Researcher: The target is bacterial thioredoxin: MLMGTLFLASCDSAEAPKGSVFETEPAASPQKTGATETAQKNDIQVPVPGMVTMVDLGAKSCIPCKMMTPILEELEKEYKDRAAIVFIDVWKRPDQTPLFGIKAIPTQIFYDKNGKEVRRHEGFMDKQSISNILEKLLRQ

The starting minibinder is: MLFEDIQRFFREADQLLAEAESEEEFERGFNRLRRRYVREMREEPDPDYQEMADYFKNNMRPTLELLKEQVRERLQ

Folding the sequences together gives this model.
Amino acid sequence: MLMGTLFLASCDSAEAPKGSVFETEPAASPQKTGATETAQKNDIQVPVPGMVTMVDLGAKSCIPCKMMTPILEELEKEYKDRAAIVFIDVWKRPDQTPLFGIKAIPTQIFYDKNGKEVRRHEGFMDKQSISNILEKLLRQ
Amino acid sequence: MLFEDIQRFFREADQLLAEAESEEEFERGFNRLRRRYVREMREEPDPDYQEMADYFKNNMRPTLELLKEQVRERLQ
């Protein structure tokens, strides 16, 4: 049964075996049991001891998250040595999302000098609103 | 640019905040301002503007409530 259909010229040589195959050694290792130690040590220290701290949990890809970036840069300069301004990229550090219990990004979390969480905000947050909260916390 | 437009939005919202005589007045002004920015952002072909317009349309309630707190504090 030969259908004289058009032959697409041989653009189809894509079935060549992939040269360097997938690096497919799956970590072979199954996800190991719950007592895994890999993330036992959190190397991101938030809240910063003794300091008013604001953490922005976000990403480089979502537009409201991207709009936070220049605000965080300004705040880091303005609050150097007065308050800790910290950004956590949730795609680079997916282990951090459960530790903070966030449901959306970006999210900002504010801590007083004693390390107590005092409020959080979901979504984009403008610089003046952040500064107002930081200044109140710094007066305490 | 988008960030500069967002900065301008918040400067205009700050003017509304400083002038409002009630939270209700602020909320009405904020929502008129927000809707104007949505319309203007929809006119831009850049997909980032479209995403931010959607955000302004659907996700600004936490921002509104935060700024209403500031109105309330000013009026005390």

Modeller: All structures and binding outcomes here are computed predictions, and none has been measured.

Researcher: What happens with M52->S and Q70->E in the binder's third helix?

Modeller: The candidate is predicted to bind far more weakly. M52 rests against the target's I63 and P64, while Q70 hydrogen-bonds to its S129 and N132. Serine offers less nonpolar surface and glutamate cannot donate a hydrogen bond, so either could explain why no reliable complex emerges.

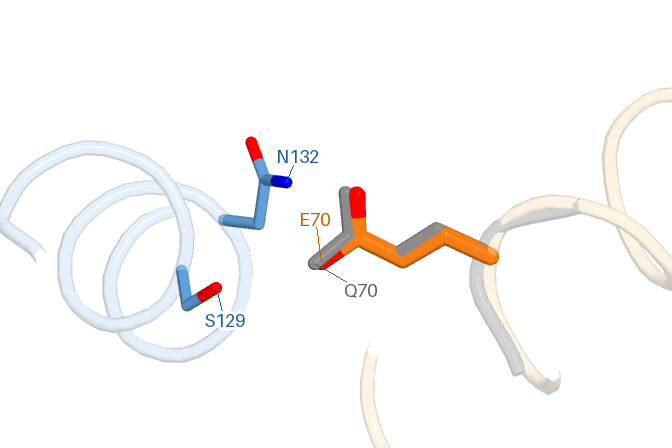
Q70->E overlaid on the starting pose near target S129 and N132, with the old side chain gray, the new one orange and target residues blue. Only one of the repeated predictions is pictured each time, with dashes for its possible hydrogen bonds; the description keeps to bonds found in a majority of the models.

Researcher: And F10->A in the first helix, with T63->L in the third?

Modeller: A large predicted loss, with the binder's placement uncertain. F10 lies against the target's F124 and D126, and alanine removes its ring. T63 only grazes target H121 and F124, but leucine might crowd that spot. Their effects cannot be separated.

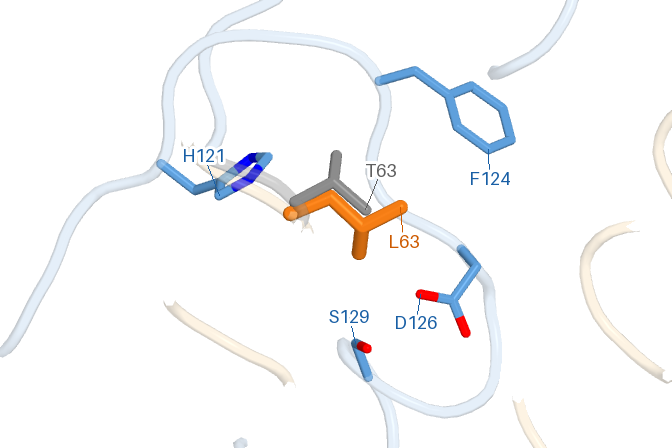
T63->L overlaid on the starting pose near target H121, F124, D126 and S129.

Researcher: What about pairing T63->L with Y55->L, also in the third helix?

Modeller: That is far inferior by the score. Y55 contacts the target's P64 and F124 and hydrogen-bonds to the F124 backbone. Leucine's side chain cannot make that bond, a plausible reason the complex becomes uncertain, though T63->L may contribute.

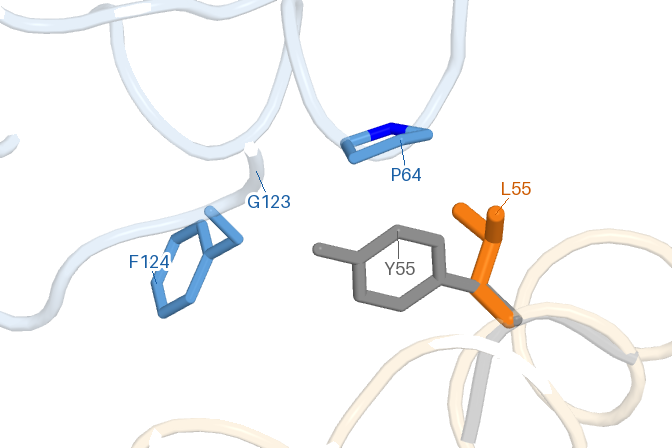
Y55->L overlaid on the starting pose near target P64, G123 and F124.

Researcher: How do Q7->Y, in the first helix, and Q70->N fare?

Modeller: Predicted binding is much weaker, with no dependable arrangement. Q7 has no consistent target contact to lose. Asparagine keeps Q70's amide but is shorter, so it may not reach the target's S129 and N132. The bulky tyrosine could also be responsible.

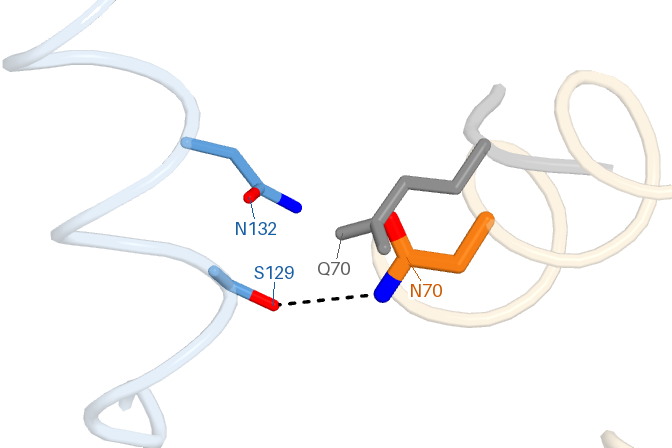
Q70->N near target S129 and N132.

Researcher: What does Y55->F do alone?

Modeller: It brings a large predicted loss and leaves the binder without a settled position. Phenylalanine keeps the ring and drops only the hydroxyl. That suggests the hydrogen bond to the target's F124 backbone matters, and that a ring against P64 is not enough.

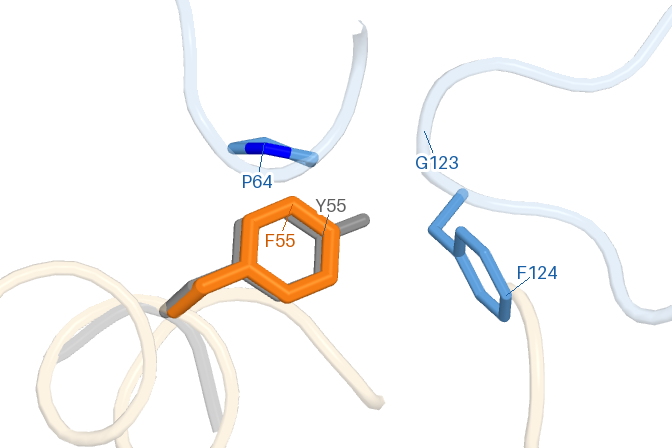
Y55->F overlaid on the starting pose near target P64, G123 and F124.

Researcher: Suppose we combine F10->N and Q70->V.

Modeller: The pair is far inferior by the score and yields no trustworthy complex. Asparagine replaces the aromatic surface against target F124 with a small polar group, while valine cannot hydrogen-bond to target S129 or N132. Either could be costly.

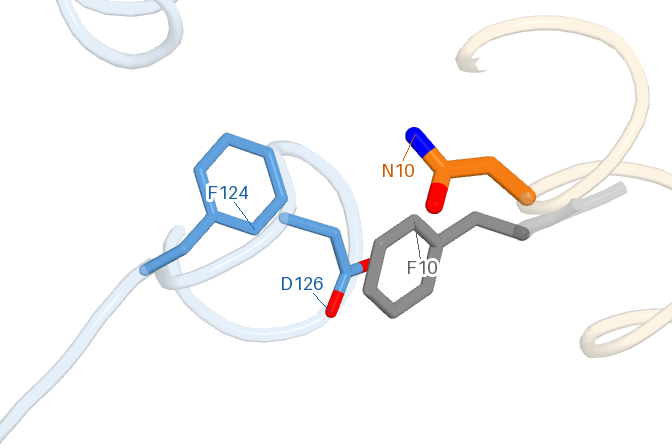
F10->N overlaid on the starting pose near target F124 and D126.

Researcher: And Q7->S by itself?

Modeller: It is predicted to bind more weakly, and its placement is uncertain. Q7 makes no lasting contact with the target, so the contacts do not explain this. Serine's lower preference for helices is one possibility.

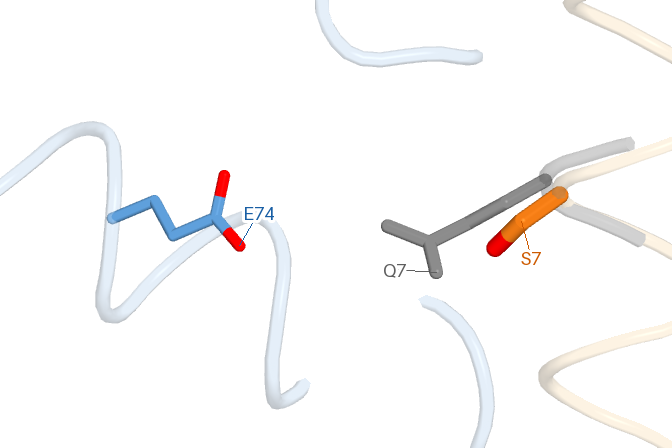
Q7->S near target E74.

Researcher: What comes of Y55->H with V71->L, both in the third helix?

Modeller: A large predicted gain, so this candidate becomes the baseline. H55 keeps the hydrogen bond to the target's F124 backbone and the contact with P64, but its smaller ring lies against G123 instead of F124. Binder I6 now reaches target M67, E51 reaches P64 and M52 reaches F124. Binder L66 loses target M125, and Q70 loses its bond to N132. Histidine may let the helices settle differently. Position 71 has no consistent target contact before or after, though an indirect effect is possible.

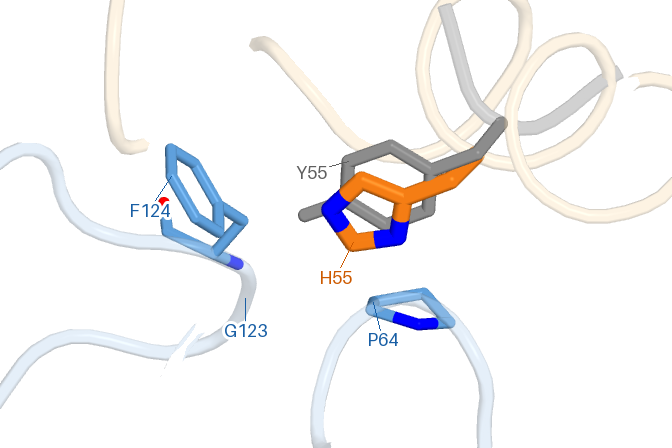
Y55->H near target P64, G123 and F124.

Researcher: How does F3->M, in the first helix, compare with that baseline?

Modeller: It is predicted to bind more tightly and is carried forward. Both residues touch the target's M67, P70 and I71, so the contacts alone do not explain the gain. Flexible methionine may fit this nonpolar helical patch better than a rigid ring.

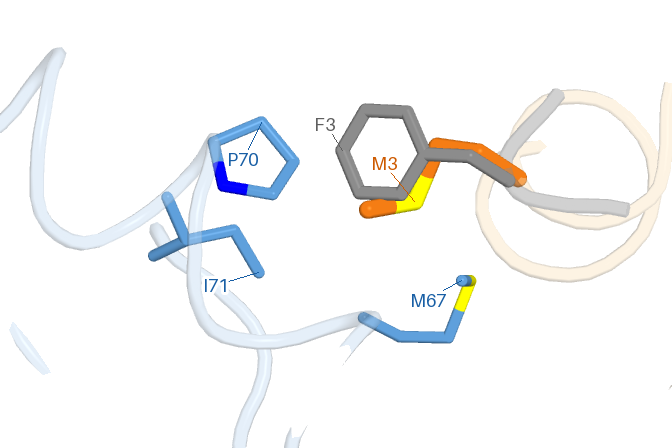
F3->M near target M67, P70 and I71.

Researcher: What if H55->Y restores the tyrosine?

Modeller: The candidate is far inferior by the score. Tyrosine still bonds to the target's F124 backbone, but its ring shifts from G123 back to F124. Binder L66 regains target M125, while E51 loses P64, M52 loses F124 and P62 loses E122. Since L71 stays in place, this isolates the benefit of histidine, which seems to supply the bond while leaving its neighbours room to pack.

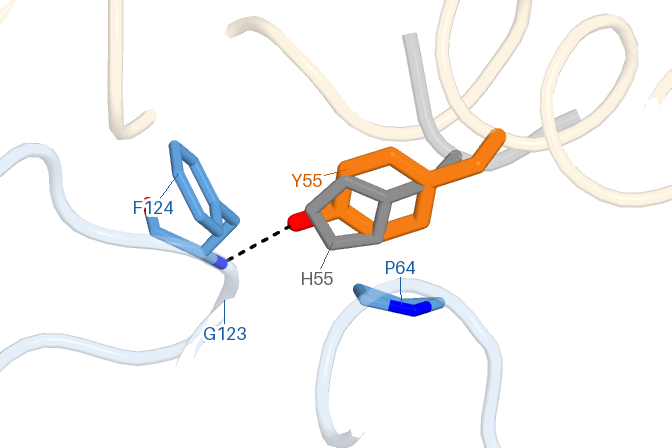
H55->Y near target P64, G123 and F124.

Researcher: What about F10->V together with M52->K?

Modeller: Much weaker binding is predicted, without a credible complex. Valine shrinks the side chain facing target F124 and D126, and lysine puts a charge where M52 meets target P64 and F124. Both plausibly disturb nonpolar packing, but neither is isolated.

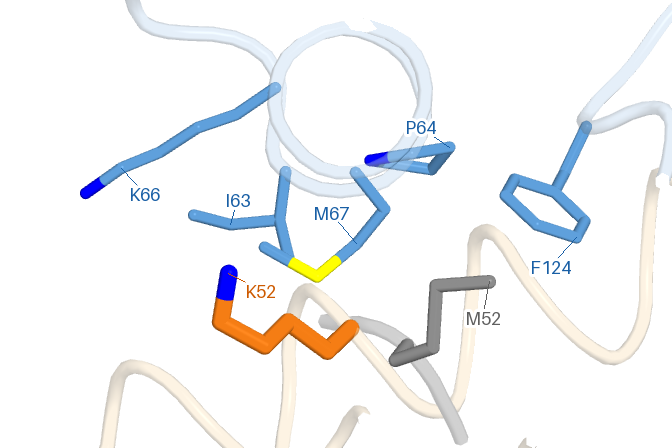
M52->K overlaid on the baseline's pose near target I63, P64, K66, M67 and F124.

Researcher: And L2->V, at the start of the first helix, with Q70->S?

Modeller: Together they give a large predicted loss and an unresolved placement. L2 leans on the target's M67, which shorter valine may not reach. Q70 by now only brushes target S129 and N132, so there is little contact to lose there, though serine could weaken the helix.

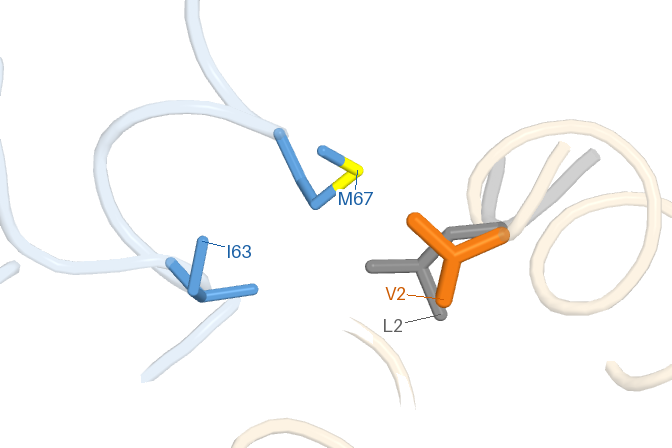
L2->V near target I63 and M67.

Researcher: How does E51->F, in the third helix, turn out?

Modeller: It is predicted to bind far more weakly. E51 hydrogen-bonds to the backbone of the target's I63 and lies against I63 and P64. Phenylalanine adds bulk and cannot accept that bond, which may be why no convincing complex forms despite the nonpolar neighbours.

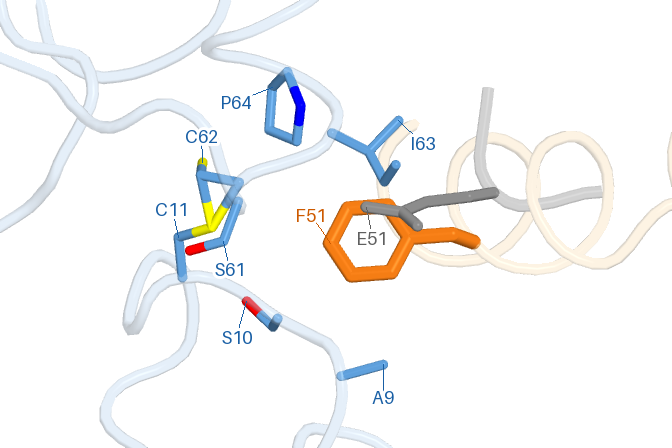
E51->F near target A9, S10, C11, S61, C62, I63 and P64.

Researcher: What does T63->N do?

Modeller: It is superior by the score and becomes the baseline. In the preceding baseline, T63 hydrogen-bonds to the target's H121. N63 bonds to the target's F124 backbone instead, while binder P62 loses contact with target E122. The amide appears better suited to this stretch of backbone, which H55 also engages.

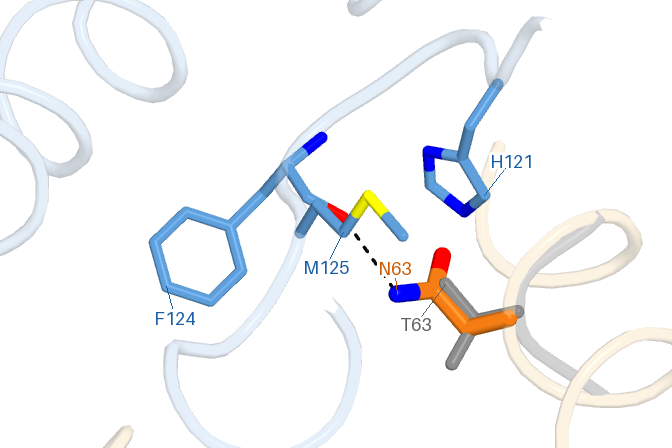
T63->N near target H121, F124 and M125, with the old binder overlaid on the new pose.

Researcher: Suppose D48->F, in the third helix, accompanies N63->T.

Modeller: The predicted loss is large. D48 sits against the target's I63, and threonine gives up N63's bond to the target's F124 backbone. Earlier designs with T63 still form a defined complex and this one does not, so the bulky phenylalanine probably adds to the damage.

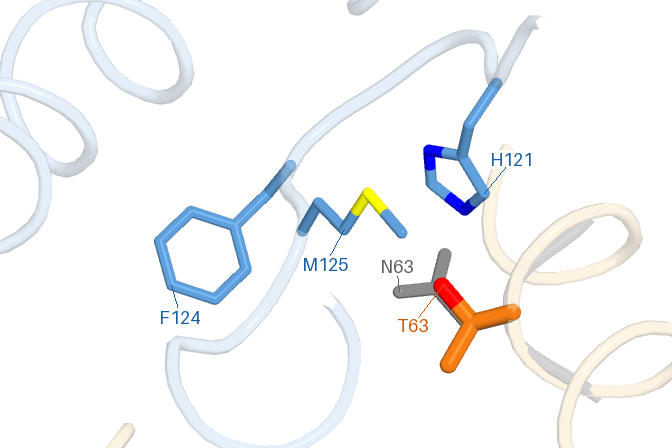
N63->T overlaid on the baseline's pose near target H121, F124 and M125.

Researcher: What about L66->D, further along that helix?

Modeller: It is inferior by the score. L66 lightly touches the target's R119, H121, M125, S129 and I133. Aspartate forms a salt bridge with R119, and binder E69 gains one with target K136. These apparently fail to repay the cost of putting a charge in a partly nonpolar spot, or of losing leucine's support for the helix.

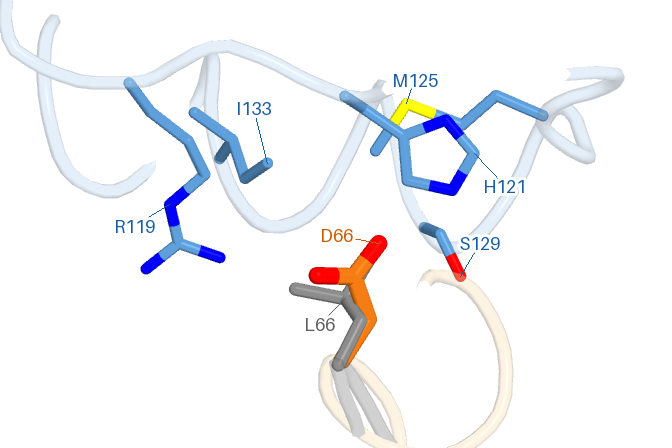
L66->D near target R119, H121, M125, S129 and I133.

Researcher: And E51->T combined with L66->D?

Modeller: This candidate is predicted to bind far more weakly than the baseline. L66->D alone costs less and retains a defined complex, whereas this pair does not, which implicates E51->T. Threonine is probably too short to keep glutamate's bond to the target's I63 backbone.

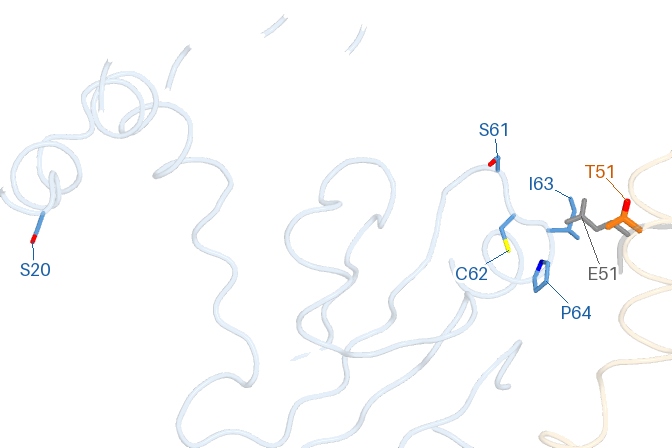
E51->T near target S20, S61, C62, I63 and P64.

Researcher: How do M3->E and N63->P fare?

Modeller: They bring a large predicted loss. Charged E3 only skims the target's M67 and P70 and loses I71. Binder P63 rests against target H121 without the bond to the F124 backbone, and proline may also distort the helix. The blame cannot be divided.

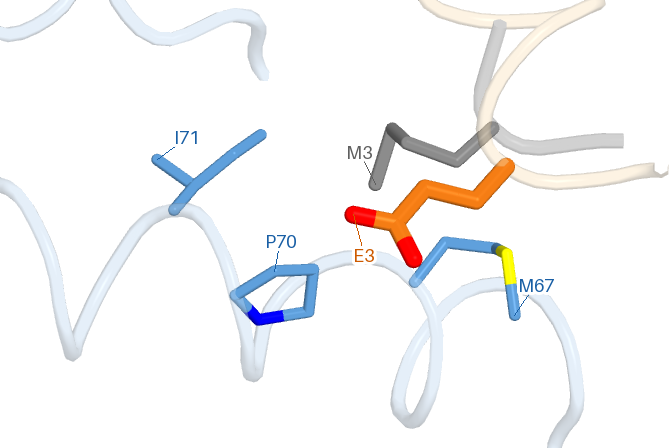
M3->E near target M67, P70 and I71.

Researcher: Which design is best overall?

Modeller: The one carrying F3->M, Y55->H, T63->N and V71->L. It has a confidently modelled interface and is predicted to bind far more tightly than the start.

Its sequence is: MLMEDIQRFFREADQLLAEAESEEEFERGFNRLRRRYVREMREEPDPDYQEMADHFKNNMRPNLELLKEQLRERLQ

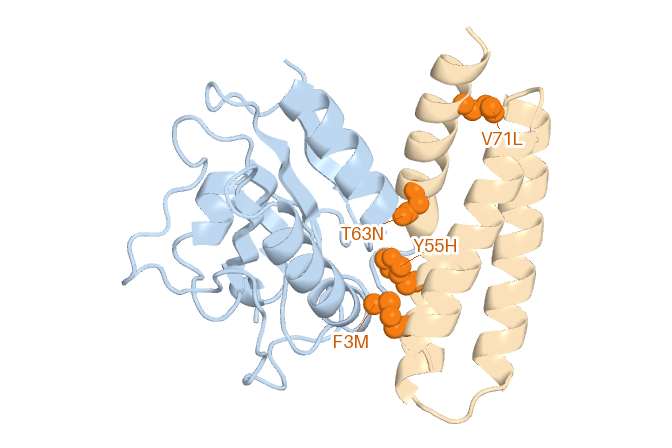
The final complex, with the target pale blue, the binder pale orange and side chains that differ from the start as orange spheres.

Researcher: What does this target want from a binder?

Modeller: The predictions favor hydrogen bonds to the target's backbone, surrounded by nonpolar packing. Binder H55 and N63 bond to the backbone of F124, and E51 to that of I63. Histidine is preferred over tyrosine at 55, asparagine over threonine at 63, and glutamate over phenylalanine or, probably, threonine at 51.

Around them, binder L2, M3, I6, F10 and M52 cover the target's I63, P64, M67, P70, I71 and F124. Methionine is favored over phenylalanine at 3, while the case for keeping L2, F10 and M52 rests on paired changes. Binder D48 and P62 touch target I63 and H121, and acidic E69 and E73 pair with target R119 and K136, though P62, E69 and E73 are never varied.

The predictions argue against removing the backbone-bonding groups, shrinking or charging the nonpolar side chains, and trading L66 for aspartate to gain a salt bridge. Even a position with no steady contact, such as binder Q7, cannot be assumed free to change.